Designing a minibinder against the methyltransferase TrmO

The surface our binder covers is a patch of beta strands and neighbouring loops, with aromatic and other nonpolar groups set among polar and charged ones. It belongs to TrmO, a tRNA (N6-threonylcarbamoyladenosine(37)-N6)-methyltransferase from Rhodobacterales, and the sequence we use may be a single domain of it. Every structure and every verdict on binding here comes from computation, with no experimental measurement behind it.

The target: MLDKPLKDSEIATDIAVPRDATLGFVGHVETPWTRREDCPKQGRHDGPDCAIVLTPPWDAALAGIERFETLEVYLWFHLARRDLLVIDPSHGGGPRGVFALRSPVRPNPIAVSTVKLVARQGNRLIVRGLEAVNGTPLIDLKPGRCPRS

The starting design, a helical minibinder of 85 residues: NKKSRELLAKLEELIERLEKEGSLEALEQLIDVFIEAFEIKDYFIAQEAWFAANYFAQEADKEEAYKILDRFNKVDKKYYEKLNQ

Predicted structure:
């Protein structure tokens, strides 16, 4: 059920996404949402605890991470279609090109979430504000923007 | 190393069966590949089996596939928690 029939206003391509580079997934997320339909559309910092799990040896790269209150989490939305160029979001506004949207439906389904770092448990980071299906691949982590805010 | 190559070949076979026919049996066998890979500390193969299961269970979008995925989710959590001990 990852692929729905296209609306008349939506455009797909049969051109494969170029393989100019490769990604190494360094972990995954643990969330309470096993099914895509159960996943909230927007993360909430007062929502449930989720985990970011680092696969060895990448957990060693977490050294010093605990000093930050927030993290930018870079995810690969592996369930999203990559062949659509124009989509028509159900919330309105009419059809738009995928680059004019923040939708994970795009040639490279990279999503970025800013989450609250609650705790570290070895190779696991406990966070809040993550809105992804359980098992979504992790690409990267960066400290959140300057905590002067 | 020899066991890793055998597991990788099995993983590739299971993925092909999932792509061609959406085999629930192949989906369940990914759990075994994950466990064996984790036991020999081939975390790459374990991770790939995990990602494959998550992808194909969601694509199938059937109750039986989600039940398999629920079992795999518990196995995944158990094995990663052991790394902290």
């Amino acid at each position: 059920m990852l692929d729905k029939p296209l609306k008349d206003s939506e455009i797909a391509t049969d051109i494969a996404v170029p393989r100019d580079a490769t990604l190494g997934f360094v972990g995954h997320v643990e969330t309470p949402w096993t099914r895509r339909e159960d996943c909230p559309k927007q993360g909430r910092h007062d929502g449930p605890d989720c985990a970011i799990v680092l696969t060895p040896p990448w957990d060693a790269a977490l050294a010093g991470i605990e000093r930050f209150e927030t993290l930018e989490v870079y995810l690969w939305f592996h369930l999203a279609r990559r062949d659509l160029l124009v989509i028509d979001p159900s919330h309105g506004g009419g059809p738009r090109g995928v680059f004019a949207l923040r939708s994970p439906v795009r040639p490279n389904p990279i999503a970025v979430s800013t989450v609250k770092l609650v705790a570290r448990q070895g190779n696991r980071l406990i966070v809040r504000g993550l809105e992804a299906v359980n098992g979504t691949p992790l690409i990267d982590l960066k400290p959140g923007r300057c905590p002067r805010s | 190393n020899k066991k890793s190559r055998e597991l990788l070949a099995k993983l590739e076979e299971l993925i092909e069966r999932l792509e061609k026919e959406g085999s629930l049996e192949a989906l369940e066998q990914l759990i075994d590949v994950f466990i064996e890979a984790f036991e020999i500390k081939d975390y790459f193969i374990a991770q790939e089996a995990w990602f494959a299961a998550n992808y194909f269970a969601q694509e199938a979008d059937k109750e039986e596939a989600y039940k398999i995925l629920d079992r795999f989710n518990k196995v995944d959590k158990k094995y990663y928690e052991k790394l902290n001990q």

The binder meets the target with its third and fourth helices. From helix 3, W50 and F51 lie against the target's H28, and Q47 hydrogen-bonds to the target's T55 and the backbone of its F25. From helix 4, Y80 also reaches the target's H28 and T55, while E63 forms a salt bridge with the target's R35. We compare each variant with the baseline, the best design so far, which at first is the starting design.

1. We begin with L69F in helix 4, and the variant ranks far worse. The binder's L69 has no lasting contact with the target, yet with phenylalanine there the complex can no longer be modelled reliably. Lost contacts at this position cannot be the explanation. Perhaps the larger, stiffer ring disturbs how the binder's helices fit together. We keep leucine.

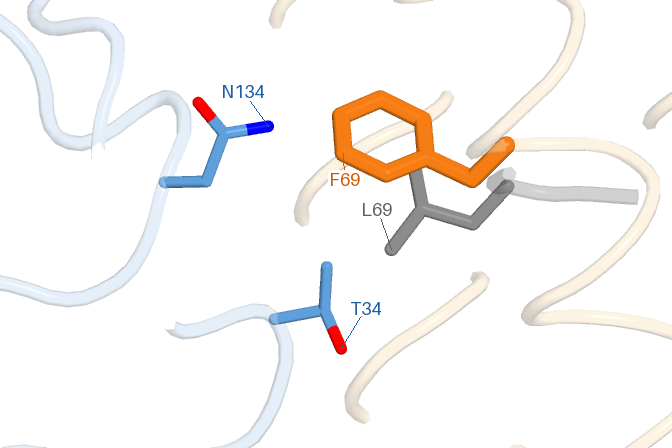
L69F near the target's T34 and N134, with the old side chain in gray, the new one in orange and target residues in blue. In every panel, a dashed line is a polar contact in that particular model; the description keeps to bonds found in a majority of the models.

2. Y80S, also in helix 4, is expected to reduce affinity sharply. The tyrosine lays its ring against the target's H28 and V53 and hydrogen-bonds to its T55. With serine, no dependable binding arrangement emerges. Serine has a hydroxyl too, but lacks the ring and the reach, so we can infer that this site needs a large side chain. Y80 stays.

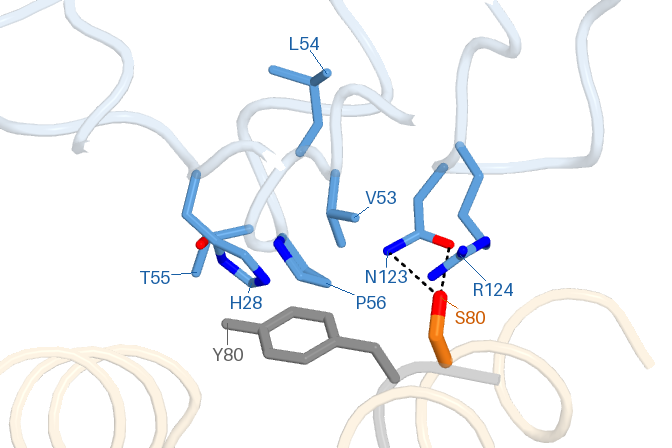
Y80S with the target's H28, V53, L54, T55, P56, N123 and R124.

3. K78E reverses a charge on the binder's helix 4, and the ranking hardly moves. Neither lysine nor glutamate engages the target consistently, which probably explains why such a chemically drastic replacement matters so little. The baseline is unchanged.

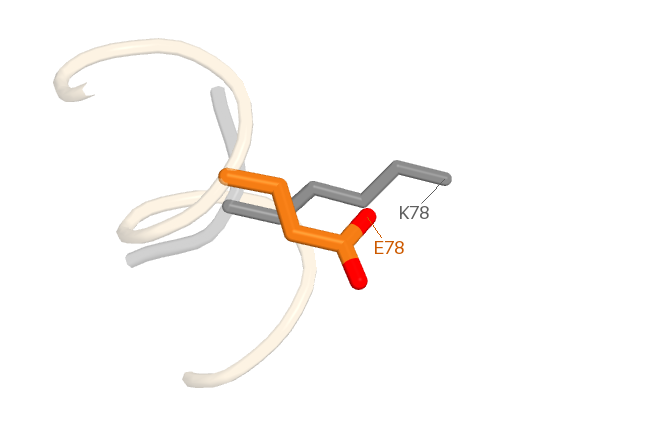
K78E, with no target residue near enough to draw.

4. With I35E in the binder's helix 2, predicted affinity stays about level. A branched hydrocarbon becomes an acid, but both sit clear of the target. The position appears to tolerate the charge without benefiting from it, and we retain isoleucine.

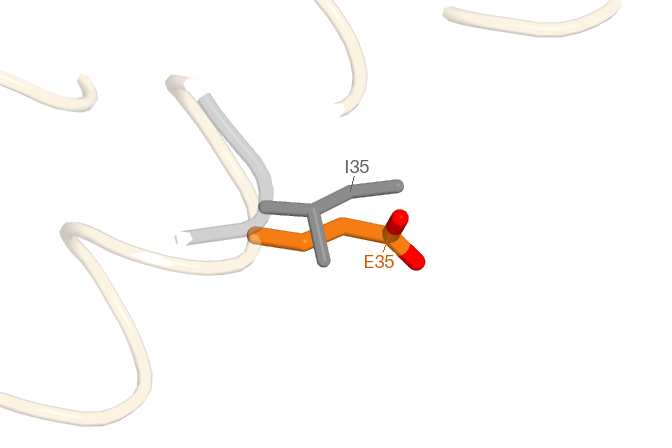
I35E, with the target too distant to appear.

5. Y43F in helix 3 ranks about even with the baseline. The tyrosine rests against the target's P56, and phenylalanine keeps that contact while also touching the target's T55. Aromatic rings stack well against proline, and the ring seems to do the work here without help from the hydroxyl. With no gain, Y43 remains.

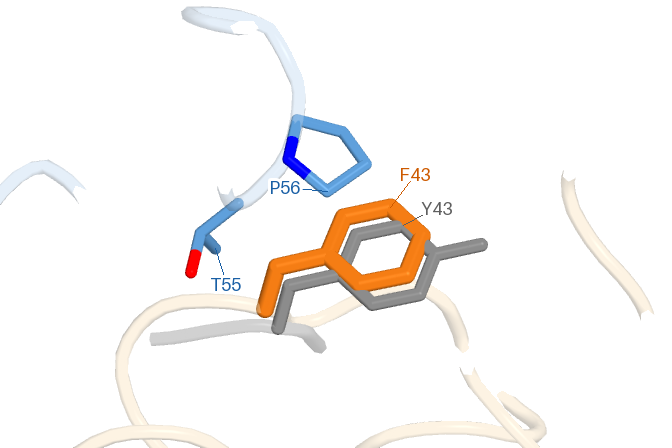
Y43F beside the target's T55 and P56.

6. Q47A, W50L and E59V in helix 3 come together with N84Y in helix 4, and the combination is expected to reduce affinity. In the baseline, Q47 bonds to the target's F25 backbone and T55, W50 covers its H28 and G135, and E59 touches its L2. The binder's N84 hydrogen-bonds to the target's Q121 and N123. The variant has no trustworthy placement on the target. Stripping polar groups and shrinking an aromatic could both contribute, but we cannot single out a replacement, and none is kept.

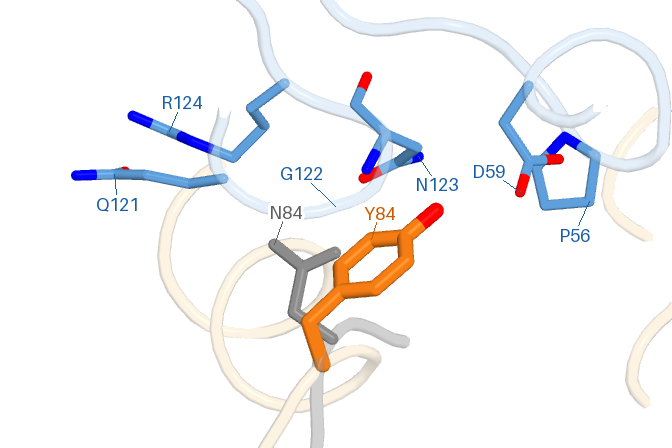
N84Y with the target's P56, D59, Q121, G122, N123 and R124.

7. Next is D76N in helix 4, which is expected to enhance affinity. The aspartate hydrogen-bonds to the target's H28, but sits close to the target's E30, another negative charge. Asparagine has nearly the same shape and keeps the bond to H28 while carrying no charge. The likely benefit is relief of repulsion at no cost in hydrogen bonding. This variant becomes the baseline.

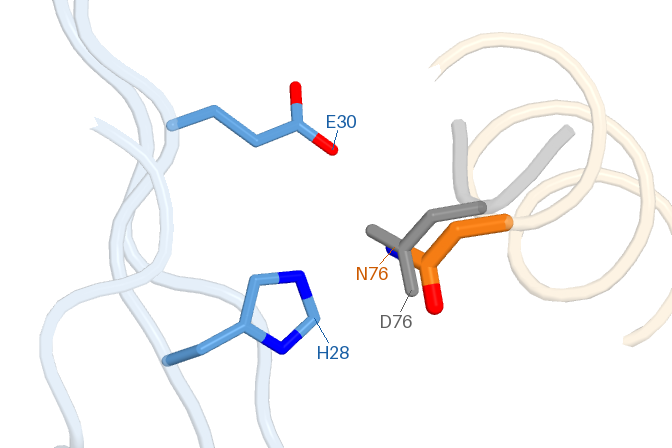
D76N next to the target's H28 and E30.

8. E48D shortens an acid in helix 3 and makes no clear difference to the ranking. Neither side chain holds a contact with the target. Elsewhere, the binder's F44 comes against the target's T55 and W58, while the binder's Y80 loses its hydrogen bond to that T55. These shifts may offset each other or simply be minor. We stay with E48.

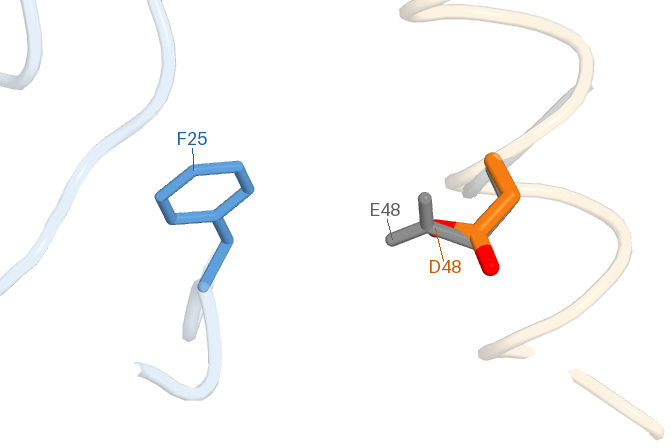
E48D and the target's F25.

9. For L83K, near the end of helix 4, the prediction is reduced affinity. Leucine and lysine both touch the target's P56, but lysine brings a flexible, charged side chain to a nonpolar ring. The hydrogen bond from the binder's Y80 to the target's T55 also disappears. That same loss comes without penalty in variant 8, so the poorer match to proline is the more plausible cause. Leucine stays.

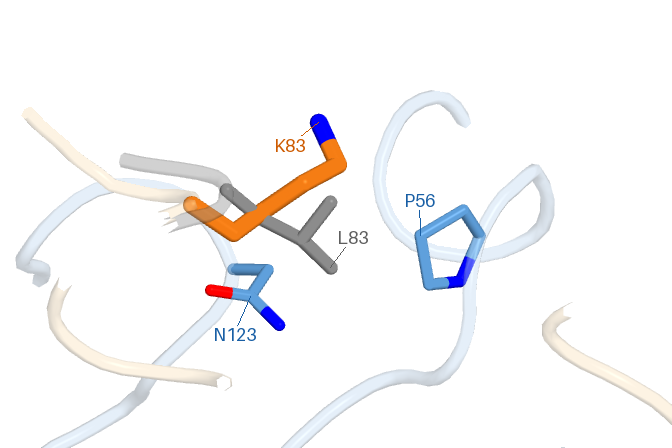
L83K with the target's P56 and N123.

10. W50Y in helix 3 ranks better than the baseline. Tyrosine covers the target's H28 and G135 just as tryptophan does, and the new contacts appear around it. The binder's N54 now hydrogen-bonds to the target's H78 and N134 backbone, and the binder's K77 lies against the target's E30. One reading is that the smaller ring lets the two surfaces settle together more comfortably. We carry Y50 forward alongside N76.

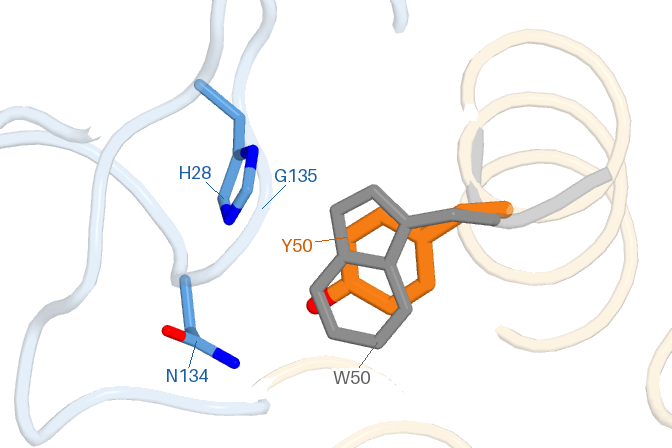
W50Y against the target's H28, N134 and G135.

11. N54V, a turn further along helix 3, leaves expected affinity essentially unchanged. Valine cannot make the asparagine's hydrogen bonds to the target's H78 and N134, and it only grazes those residues and G135. The bonds therefore seem to be worth little, perhaps because water can satisfy the same groups. This also cautions us against crediting them for the gain in variant 10. The baseline keeps N54.

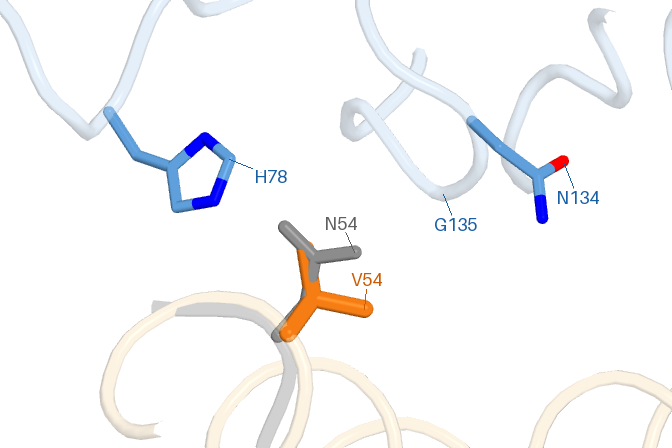
N54V near the target's H78, N134 and G135.

12. S23D, in a loop of the binder, ranks much the same as the baseline. Serine and aspartate both stay away from the target, so the added charge has no evident partner there to attract or repel. The replacement is not adopted.

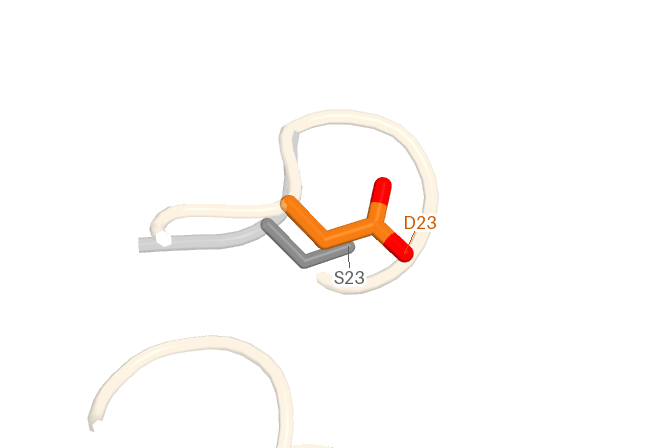
S23D, with no target residue in range.

13. Lengthening an acid in helix 4 with D70E has no appreciable effect on predicted affinity. Either residue only brushes the target's T34. The binder's Y50 gains a hydrogen bond to the target's N134, while the binder's N54 loses its bonds to the target's H78 and N134. Once again, those bonds appear dispensable. We leave D70 in place.

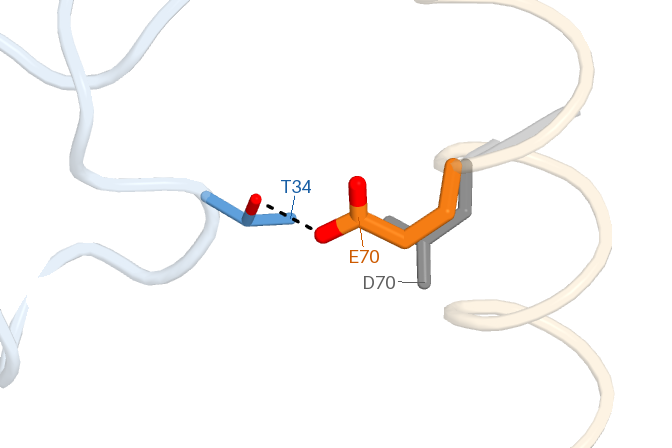
D70E beside the target's T34.

14. Y43F and Q47S in helix 3, combined with N76S and Y80V in helix 4, rank far worse. In the baseline, Y43 touches the target's P56, Q47 bonds to its F25 backbone and T55, and N76 bonds to its H28. The binder's Y80 spans the target's H28, V53 and T55. After the replacements, the binding geometry is too uncertain to interpret. Y43F alone is neutral in variant 5, and losing the Y80 ring recalls variant 2, but the shortened side chains at binder positions 47 and 76 may contribute too. We discard the set.

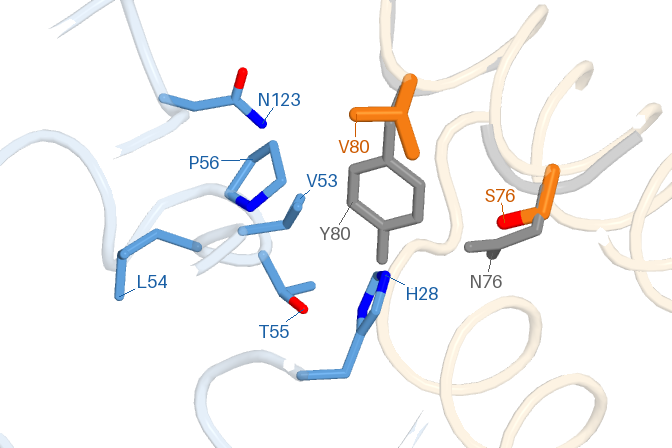
Y80V and N76S with the target's H28, V53, L54, T55, P56 and N123.

15. Q47E in helix 3 is expected to reduce affinity. Glutamine lies against the target's F25 and hydrogen-bonds to its backbone. Glutamate keeps the bond to the target's T55 and finds its H28, but leaves F25. A carboxylate cannot donate a hydrogen bond as an amide can, and it is costly to bury, which may explain the result. Elsewhere the binder's Y50 and N54 shift their bonds as in variant 13, and its K77 parts from the target's E30. Glutamine stays.

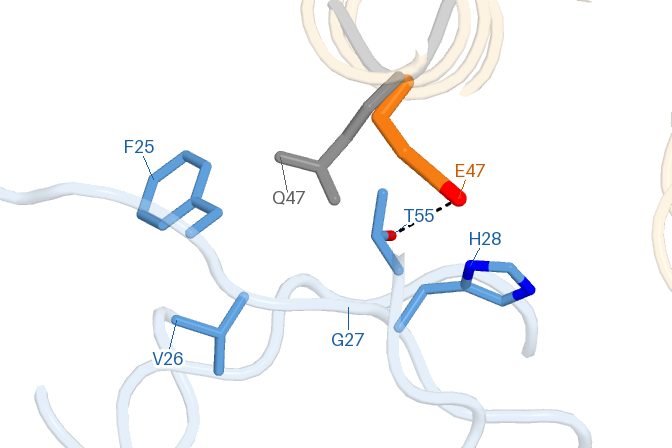
Q47E with the target's F25, V26, G27, H28 and T55.

16. A60Q, at the end of helix 3, ranks neither better nor worse. Alanine just skims the target's M1, and glutamine makes no persistent contact. The binder's D61 is no longer close to the like-charged E37 of the target, but that brings no evident benefit, so easing a repulsion does not always pay. The baseline stands.

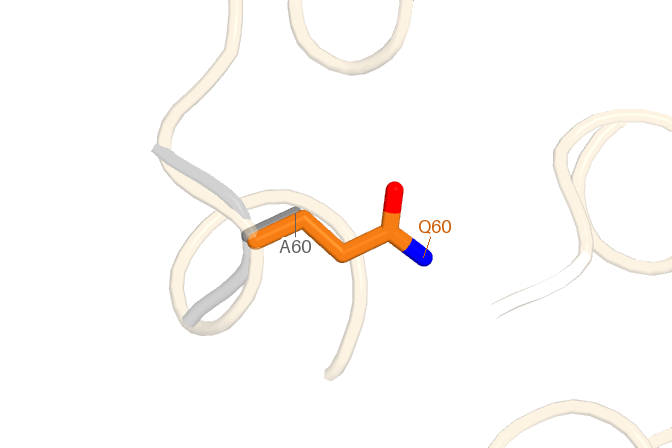
A60Q, with no target residue close enough to show.

17. F51Y adds a hydroxyl to a ring in helix 3, and the variant ranks worse. Phenylalanine nestles among the target's F25, H28 and P137. Tyrosine keeps F25 and P137 and gains a hydrogen bond to the target's G27 backbone, but loses H28. The binder's Y50 and N54 also shift their bonds as in variant 13. The hydroxyl probably displaces the ring from a snug fit, and the new bond does not compensate. We keep F51.

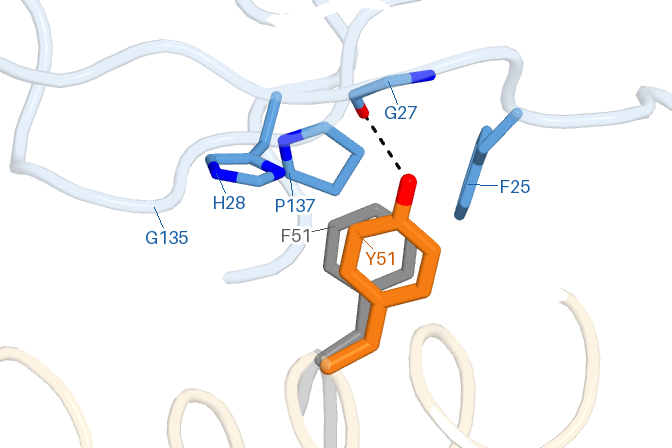
F51Y among the target's F25, G27, H28, G135 and P137.

18. The binder's F34H in helix 2, N54V and A60T in helix 3, and K78E in helix 4 are together expected to enhance affinity. Valine gives up the asparagine's hydrogen bonds and settles against the target's G135, while the other new side chains stay off the target. The binder's E59 gains contact with the target's L79, and the backbone of its Y80 bonds to the target's N123. N54V and K78E are each neutral when tried alone, and F34H and A60T have no separate test. A subtle reseating of the helices is possible, but the contacts do not tell us which replacement helps. All four enter the baseline.

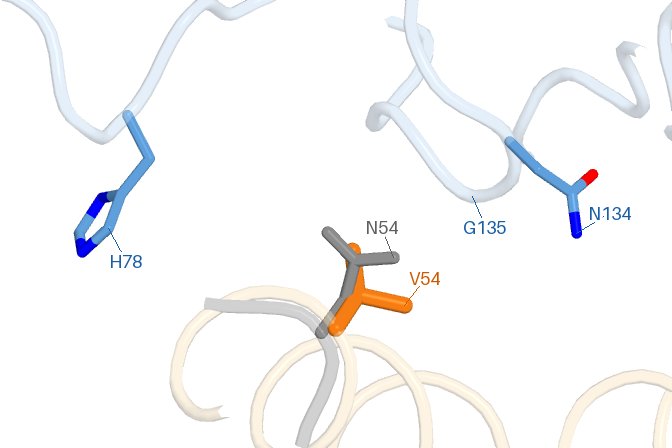
N54V with the target's H78, N134 and G135.

19. Q58W in helix 3 ranks worse than this baseline. Glutamine touches the target's V133, whereas tryptophan spreads across its H78, L79, V133, G135 and T136. Meanwhile the binder's V54 loses the target's G135, and the binder's E59 loses the target's L79. The bulky ring seems to crowd out its neighbours, so wider contact at one position need not make a better interface. Q58 stays.

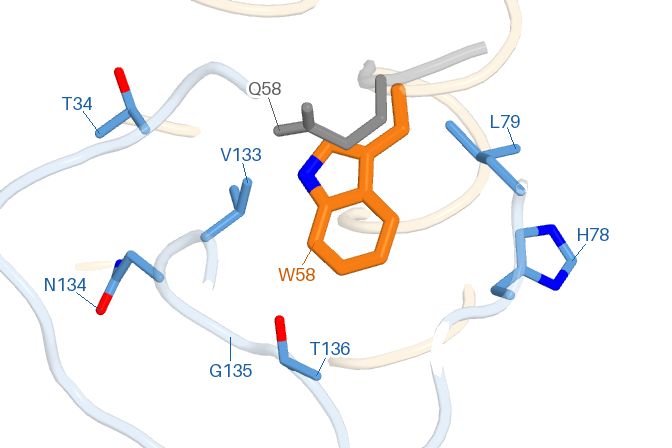
Q58W with the target's T34, H78, L79, V133, N134, G135 and T136.

The best design overall is variant 18, which carries F34H, W50Y, N54V, A60T, D76N and K78E. It ranks far better than the starting design, and its interface is modelled with confidence.

Its sequence: NKKSRELLAKLEELIERLEKEGSLEALEQLIDVHIEAFEIKDYFIAQEAYFAAVYFAQETDKEEAYKILDRFNKVNKEYYEKLNQ

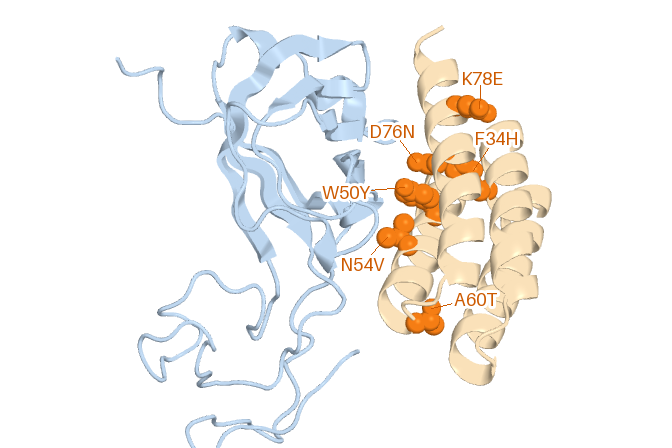
The whole final complex, with the target in pale blue, the binder in pale orange and the side chains that differ from the start as orange spheres.

So what does this target want from a binder? The predictions favor aromatic rings gathered around the target's H28, each suited to its own site. At binder position 50 they prefer tyrosine to tryptophan, and at 51 phenylalanine to tyrosine. At 80 they favor keeping the tyrosine that reaches the target's V53 and T55. Against the target's P56, they favor leucine over lysine at binder position 83 and accept either tyrosine or phenylalanine at 43.

Among the polar contacts, the predictions favor neutral amides over acids: Q47 facing the target's F25 backbone and T55, and N76 facing its H28 and E30. The binder's E63, N73 and N84 keep their links to the target's R35, N134 and N123, though no variant tests any of them alone. Binder position 54 accepts asparagine or valine, and several positions away from the target tolerate a change of charge.

What the predictions tell us to avoid is an acid at binder position 47 or 76, a small side chain at 80, a hydroxyl on the ring at 51, lysine at 83, and extra bulk at 58 or 69. On this surface, they favor well-fitted side chains over simply adding contacts.